Engineer: How does a nanobody grip a helix that mixes polar side chains with small greasy ones, next to an exposed strand edge? That is the problem at this site on a bacterial putative pre-16S rRNA nuclease.

The target sequence: MARILSVDFGRRRIGLAVCDELHISVRGLPTLKVRNFNDSVAQVAKCAKCEVVEEVVIGLPLNMDGSHGEMAQVVENFASQLAVLCNLPVRTFDERLSSVGAKRELMHAKKSKGEVDRMAAVLILETYLQHKGR

The starting nanobody, numbered sequentially along the chain: QVQLVESGGGLVQAGGSLRLSCAASGFTVSRYAMAWYRQAPGKEREWVAAIFPGDDSTRYADSVKGRFTISRDNAKNTVYLQMNSLKPEDTAVYYCNVAINTGDGLWKVYWGQGTQVTVSA

Here is the predicted structure of the unmutated complex.
Amino acid sequence: MARILSVDFGRRRIGLAVCDELHISVRGLPTLKVRNFNDSVAQVAKCAKCEVVEEVVIGLPLNMDGSHGEMAQVVENFASQLAVLCNLPVRTFDERLSSVGAKRELMHAKKSKGEVDRMAAVLILETYLQHKGR
Amino acid sequence: QVQLVESGGGLVQAGGSLRLSCAASGFTVSRYAMAWYRQAPGKEREWVAAIFPGDDSTRYADSVKGRFTISRDNAKNTVYLQMNSLKPEDTAVYYCNVAINTGDGLWKVYWGQGTQVTVSA
Repeated sequence: MARILSVDFGRRRIGLAVCDELHISVRGLPTLKVRNFNDSVAQVAKCAKCEVVEEVVIGLPLNMDGSHGEMAQVVENFASQLAVLCNLPVRTFDERLSSVGAKRELMHAKKSKGEVDRMAAVLILETYLQHKGR
Repeated sequence: QVQLVESGGGLVQAGGSLRLSCAASGFTVSRYAMAWYRQAPGKEREWVAAIFPGDDSTRYADSVKGRFTISRDNAKNTVYLQMNSLKPEDTAVYYCNVAINTGDGLWKVYWGQGTQVTVSA
């Protein structure tokens, strides 16, 4: 089966996680510190190549009514650019369908920002794999 | 239906120039990220340059920086690759691509059929 990279997008830091080829385990990767939007695309594209993934999933922070706010538009722009640079399917995944937001607040109380970003990417991927039916 | 048609390739001597075109139909080039790739004989397809929506910001592979320029003509719905100071190692089939959202959160990549560039010593 294909390895999948998950992305917790942020303007300054990007959380990352990958699954194994059997989709049994998910591991967090070192959080990326990024200088700007273009740097974020470049660093994640490099990570996708190094990890030899065949799909990328990115958390999509929709407004509570399901509409696209400013950050959701930034994430979709990021997804389109990443797909072009990696030549990989990239999927945005509605964060409202998971508990990432609520768990992120609890994690901040106990963990560093980099650890929170890494764990958020793990949760996104775990939730995505459960949604796919594995 | 998304369609990309590359043209402008040919045979050129080292140090020469070519301008490649990627004519698009089925979408508006100004709204999507687009890139040029190339594939040399016996090698994997490699990224060359990209242009992004909005401010038309651009990126280049290290091997072509300063020699190649990607640009966009929205009136003609076409993306270009101006290739200057060509070297024999630039010999390849050149492809353009675009990533488009299929409507369910999936960004799918579409390709043209390519145009051959051959740089003789």

Analyst: Every structure and outcome here is a computed prediction, with no assay behind it. At the start, binder A33 and F52 lie against the target helix around Q81, while CDR3 residues G105 and W107 pair backbones with strand residues T92 and V90. Each design edits the best so far, the template.

Engineer: What do A35K in CDR1, F52L in CDR2 and V109I in CDR3 do?

Analyst: They are predicted to be severely damaging. The old residues met target V84 (faintly), Q81 and A83, respectively. The edited binder cannot be placed reliably, so no edit can be singled out.

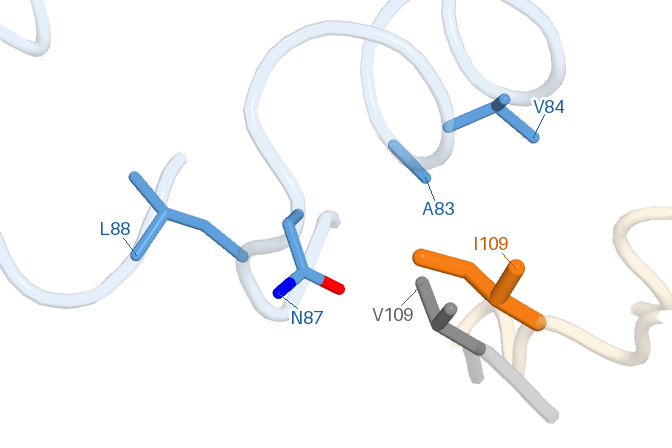
V109I near target A83 and V84, with the old side chain gray, the new one orange and target residues blue. Here and below, any dashes link polar atoms that lie close in one sampled model; the discussion ignores those that don't recur across predictions.

Engineer: And A33V in CDR1, with P53R and R59Y in CDR2?

Analyst: This is expected to be a stronger binder, and it becomes the template. The pose shifts, and position 33 trades target Q81 and V84 for N77. Where proline only grazed the helix, R53 forms a salt bridge with E76 and hydrogen bonds to N77 and the Q73 backbone. Y59 gives up arginine's bonds to target N38, while binder N101 and W107 gain bonds to T92. The edits share the credit.

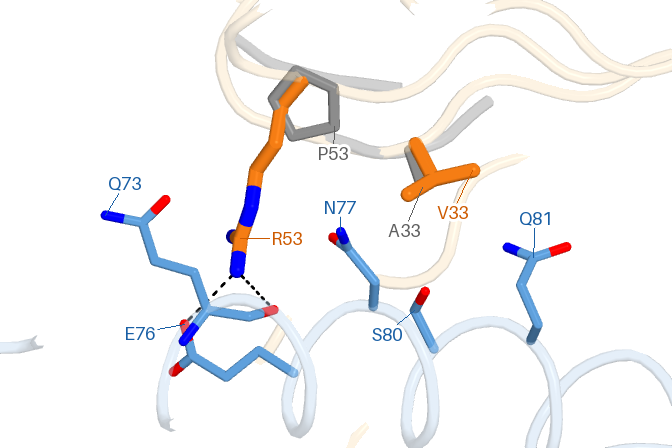
A33V and P53R near target Q73, E76, N77 and Q81, with the old binder laid onto the new pose.

Engineer: What about R53A alone?

Analyst: It is predicted to be advantageous and is carried forward. Arginine's salt bridge and other contacts give way to one hydrogen bond from the A53 backbone to target N77. Perhaps a small residue lets the loop settle close without the cost of immobilizing a long side chain.

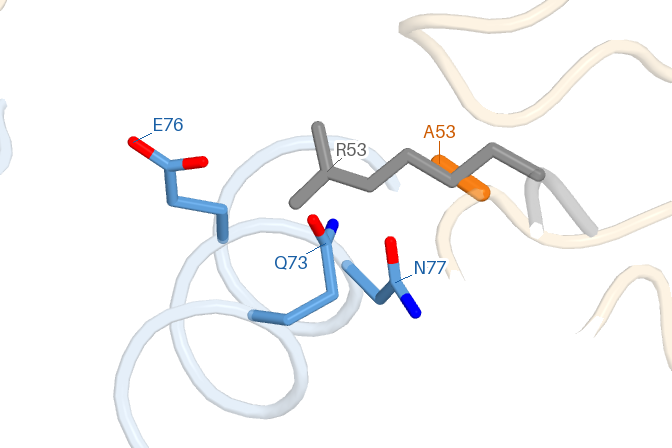
R53A beside target Q73, E76 and N77.

Engineer: Suppose V33N and Y59R accompany G105R in CDR3?

Analyst: The calculation disfavors that. N33 bonds to target S80 and meets Q81 and V84, replacing valine's contact with N77. R59 brushes N38, and R105 keeps the strand pairing while touching L60. The pose shifts, restoring some starting framework contacts but losing the bond from binder A53 to N77.

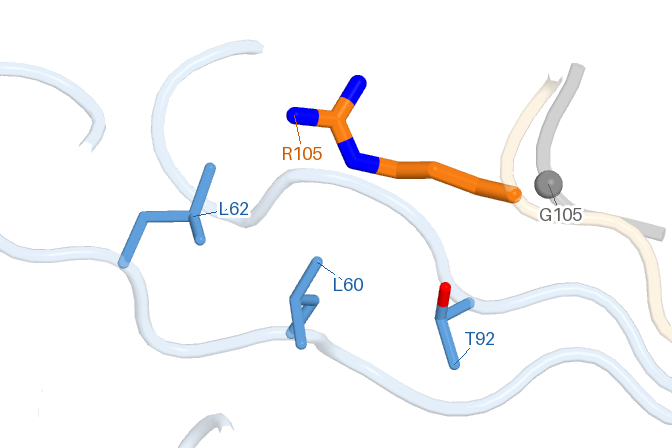
G105R near target L60, L62 and T92.

Engineer: How do V33T, F52G and G105A fare?

Analyst: A much weaker binder is expected. T33 only skims the target helix, and G52 loses the ring's contacts with F37 and N77. A105 still pairs with T92, but binder D104 loses its salt bridge to R91. Lost nonpolar packing is a plausible cause, though the edits are not separated.

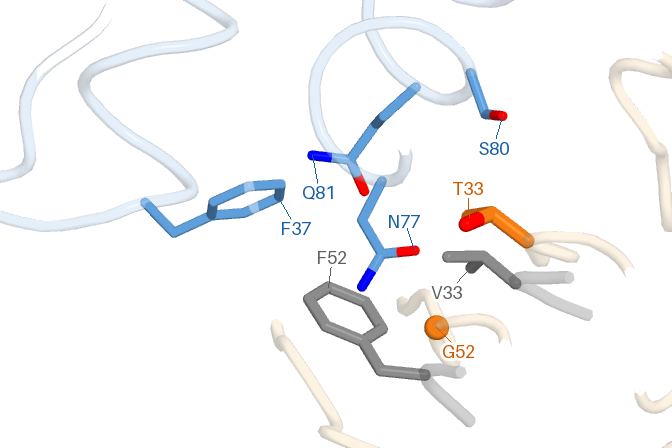
V33T and F52G near target F37, N77 and Q81.

Engineer: What of F52I and G54S in CDR2, with L106Y in CDR3?

Analyst: They are predicted to be damaging. I52 keeps target F37 but loses N77, and S54, like glycine, hardly engages. Y106 retains leucine's contacts with P89 and R91 and adds hydrogen bonds to E55 and Y128. Those may not repay the loss of the A53 bond and the D104 salt bridge on the binder.

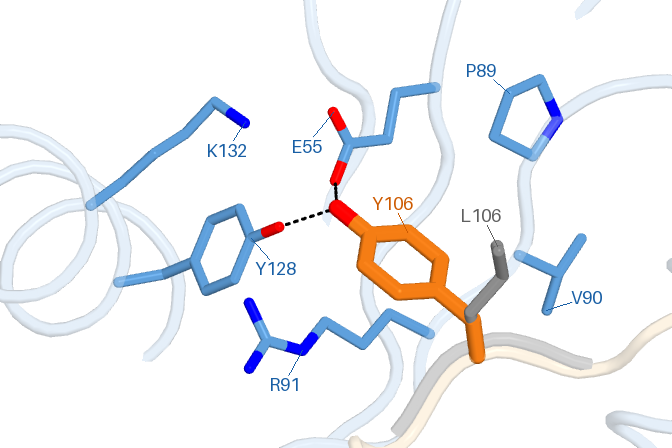
L106Y among target E55, P89, R91 and Y128.

Engineer: And N97G, at the base of CDR3?

Analyst: That is strongly disfavored by the calculation. Asparagine rests against target V84, whereas glycine makes no lasting contact, and binder A53 also loses its bond to N77. The side chain probably fills space over V84, and may steady the loop too.

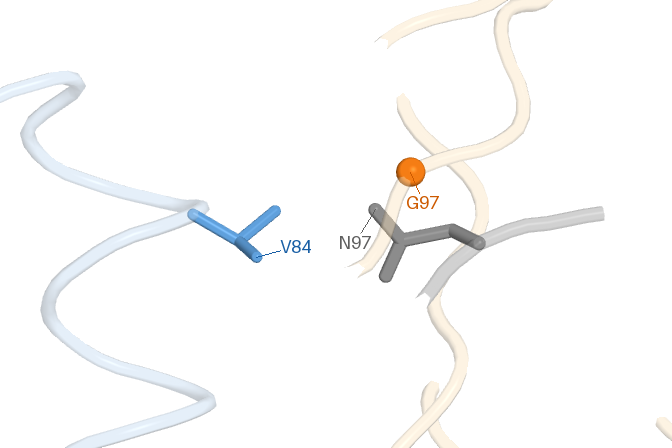
N97G beside target V84.

Engineer: What happens with A53S, plus A99S and N101L in CDR3?

Analyst: The combination is predicted to be highly damaging. S53 bonds to target Q73 and N77, where alanine bonded only to N77. S99 keeps alanine's contact with S80 and adds a bond to its backbone. Position 101 stays marginal. The contacts do not explain the drop, although hydroxyls must shed water to bond, so extra bonds need not pay.

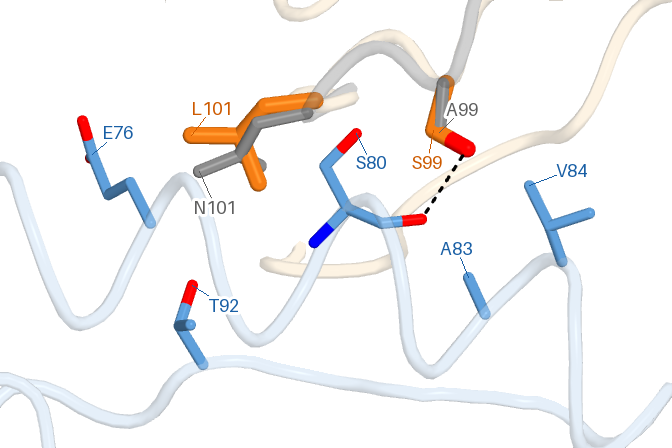
A99S and N101L near target E76, S80 and T92.

Engineer: How about N97T, A99S and V109H, all in CDR3?

Analyst: The design is expected to be a far weaker binder. The template residues cover target S80, A83 and V84, and their replacements yield no trustworthy pose. Extra bulk and polarity may suit this tight patch poorly, but that is an inference.

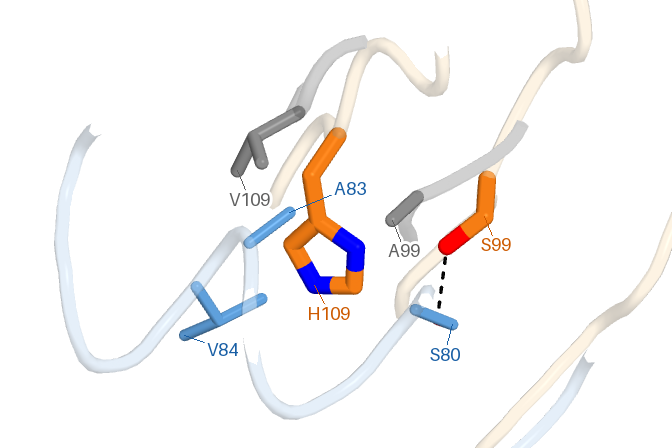
V109H and A99S near target S80, A83 and V84.

Engineer: What does G105R do by itself?

Analyst: The calculation heavily disfavors it. Arginine keeps glycine's backbone bond with target T92, leans on that residue and adds a salt bridge to E76, so the contacts offer no explanation. The loop may need a backbone shape that glycine adopts most easily.

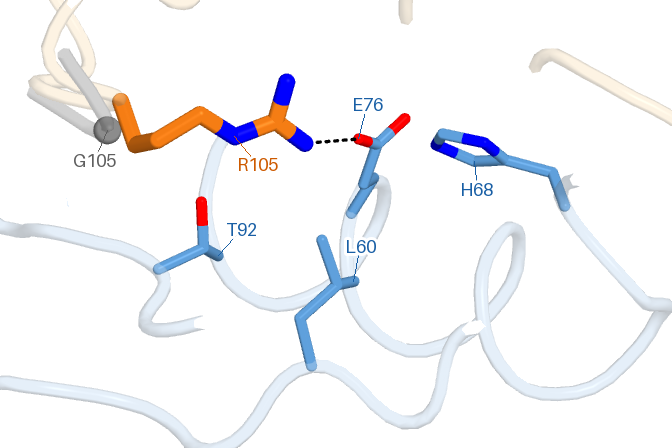
G105R near target E76 and T92.

Engineer: And V33N by itself?

Analyst: It too is predicted to be severely damaging. Valine's packing against target N77 and Q81 becomes a hydrogen bond to N77, and binder A53 loses its own bond there. Even polar residues offer surface that a nonpolar group can cover. V33N and G105R each fare worse alone than together with Y59R, where the pose shifted, so effects do not simply add.

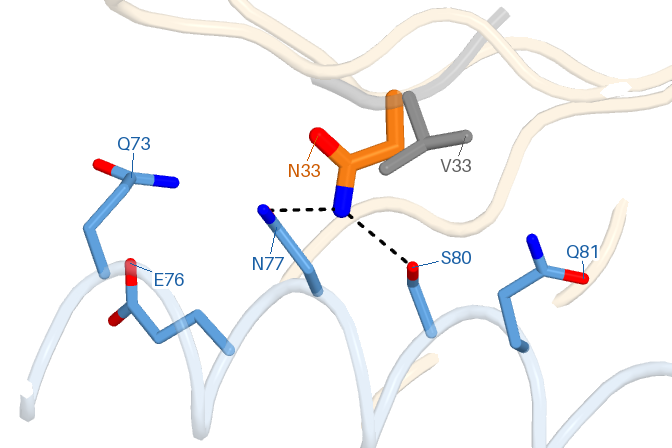
V33N beside target N77 and Q81.

Engineer: What comes of A53K with the CDR3 edits N101K and D104E?

Analyst: A weaker binder is expected. Both lysines form salt bridges with target E76, replacing A53's backbone bond and N101's faint contact. E104 scarcely reaches R91, which aspartate bridged. As with R53, pairing with E76 brings no evident benefit, possibly because water competes for exposed charges.

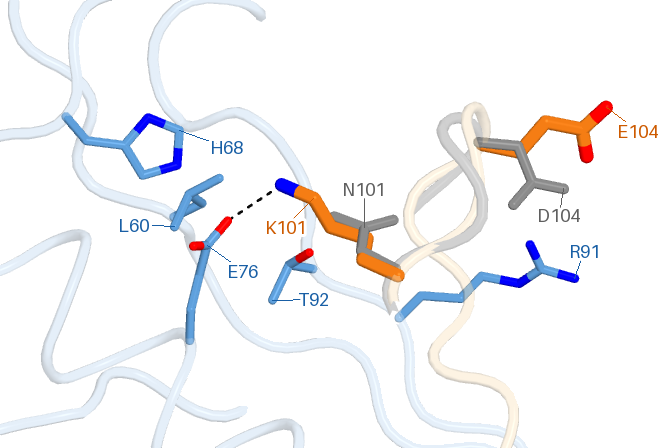
N101K and D104E near target E76 and R91.

Engineer: What about V33M, F52P and N97D?

Analyst: These are disfavored by the calculation. M33 keeps valine's contacts and reaches target F37, which position 52 loses as proline, retaining only N77. D97 still meets V84. Losing the ring or placing a charge against valine could each contribute.

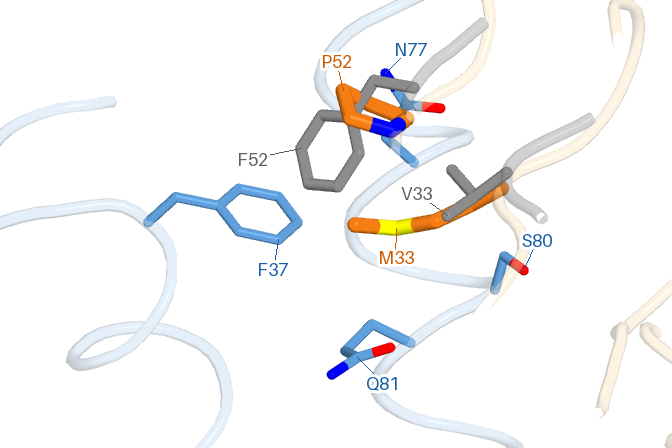
V33M and F52P near target F37, N77 and Q81.

Engineer: And D104S, G105E and L106E, consecutive in CDR3?

Analyst: They are predicted to be very damaging. This stretch supplied the salt bridge to target R91, the pairing with T92 and nonpolar cover for P89. No dependable pose emerges, so any disruption of the strand pairing is conjecture.

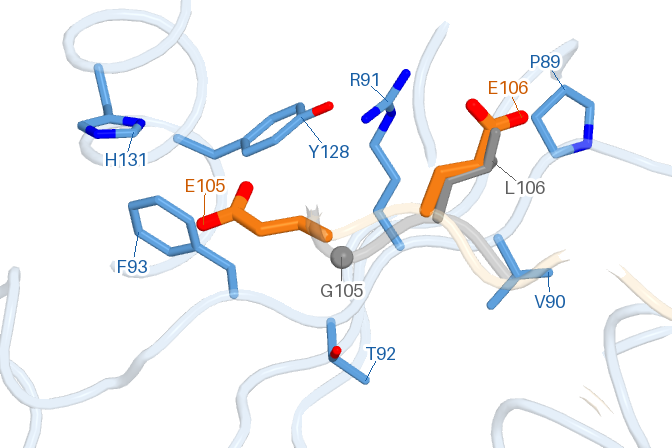
G105E and L106E near target P89, R91 and T92.

Engineer: How do F52W, G54F and L106A turn out?

Analyst: The calculation strongly disfavors them. W52 keeps phenylalanine's contacts and adds target V74, and F54 lies against Q73, which glycine only grazed. A106 keeps R91 but uncovers P89, and binder A53 loses its bond to N77. The larger rings may displace CDR2, though the lost leucine could matter as much.

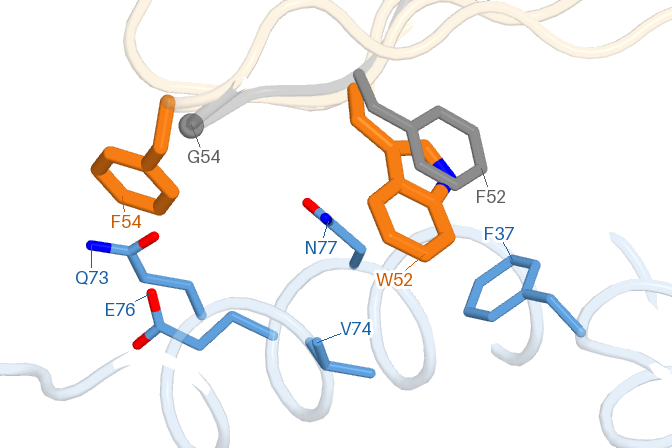
F52W and G54F near target F37, Q73, V74 and N77.

Engineer: Which design is best overall?

Analyst: The one produced by R53A, which differs from the start by A33V, P53A and R59Y. It is expected to be a far stronger binder than the start, and its interface is modelled with confidence.

Its sequence: QVQLVESGGGLVQAGGSLRLSCAASGFTVSRYVMAWYRQAPGKEREWVAAIFAGDDSTYYADSVKGRFTISRDNAKNTVYLQMNSLKPEDTAVYYCNVAINTGDGLWKVYWGQGTQVTVSA

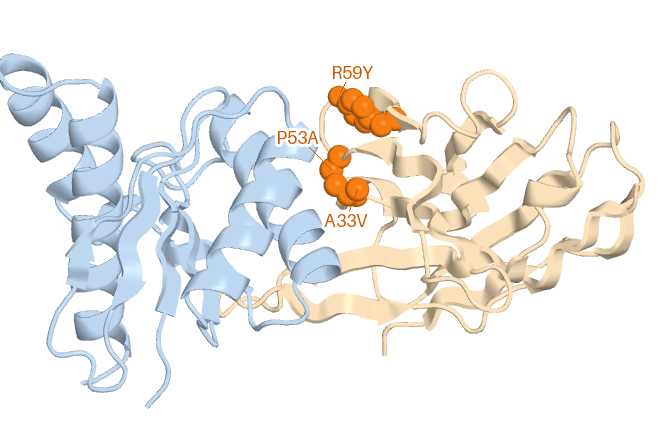
The final complex, with the target pale blue, the binder pale orange and side chains that differ from the start as orange spheres.

Engineer: So what does this target want from a binder?

Analyst: The predictions favor close, largely nonpolar cover of the helix. Binder V33 lies over target N77 and Q81, F52 sets a ring against F37 and N77, and a small A53 offers its backbone to N77. Binder A99 covers target S80, while Y37, N97, V109 and W111 surround V84.

At the target strand, they favor glycine at binder 105 pairing with T92, aspartate at 104 bridging R91, and leucine at 106 over P89. Binder W107 spans helix and strand, though it is never varied.

Single edits argue against asparagine at 33, arginine at 53 or 105, and glycine at 97. The other preferences rest on grouped edits or modelled contacts and are less certain. Avoid trading snug packing or backbone bonds for extra side-chain hydrogen bonds or salt bridges to target E76.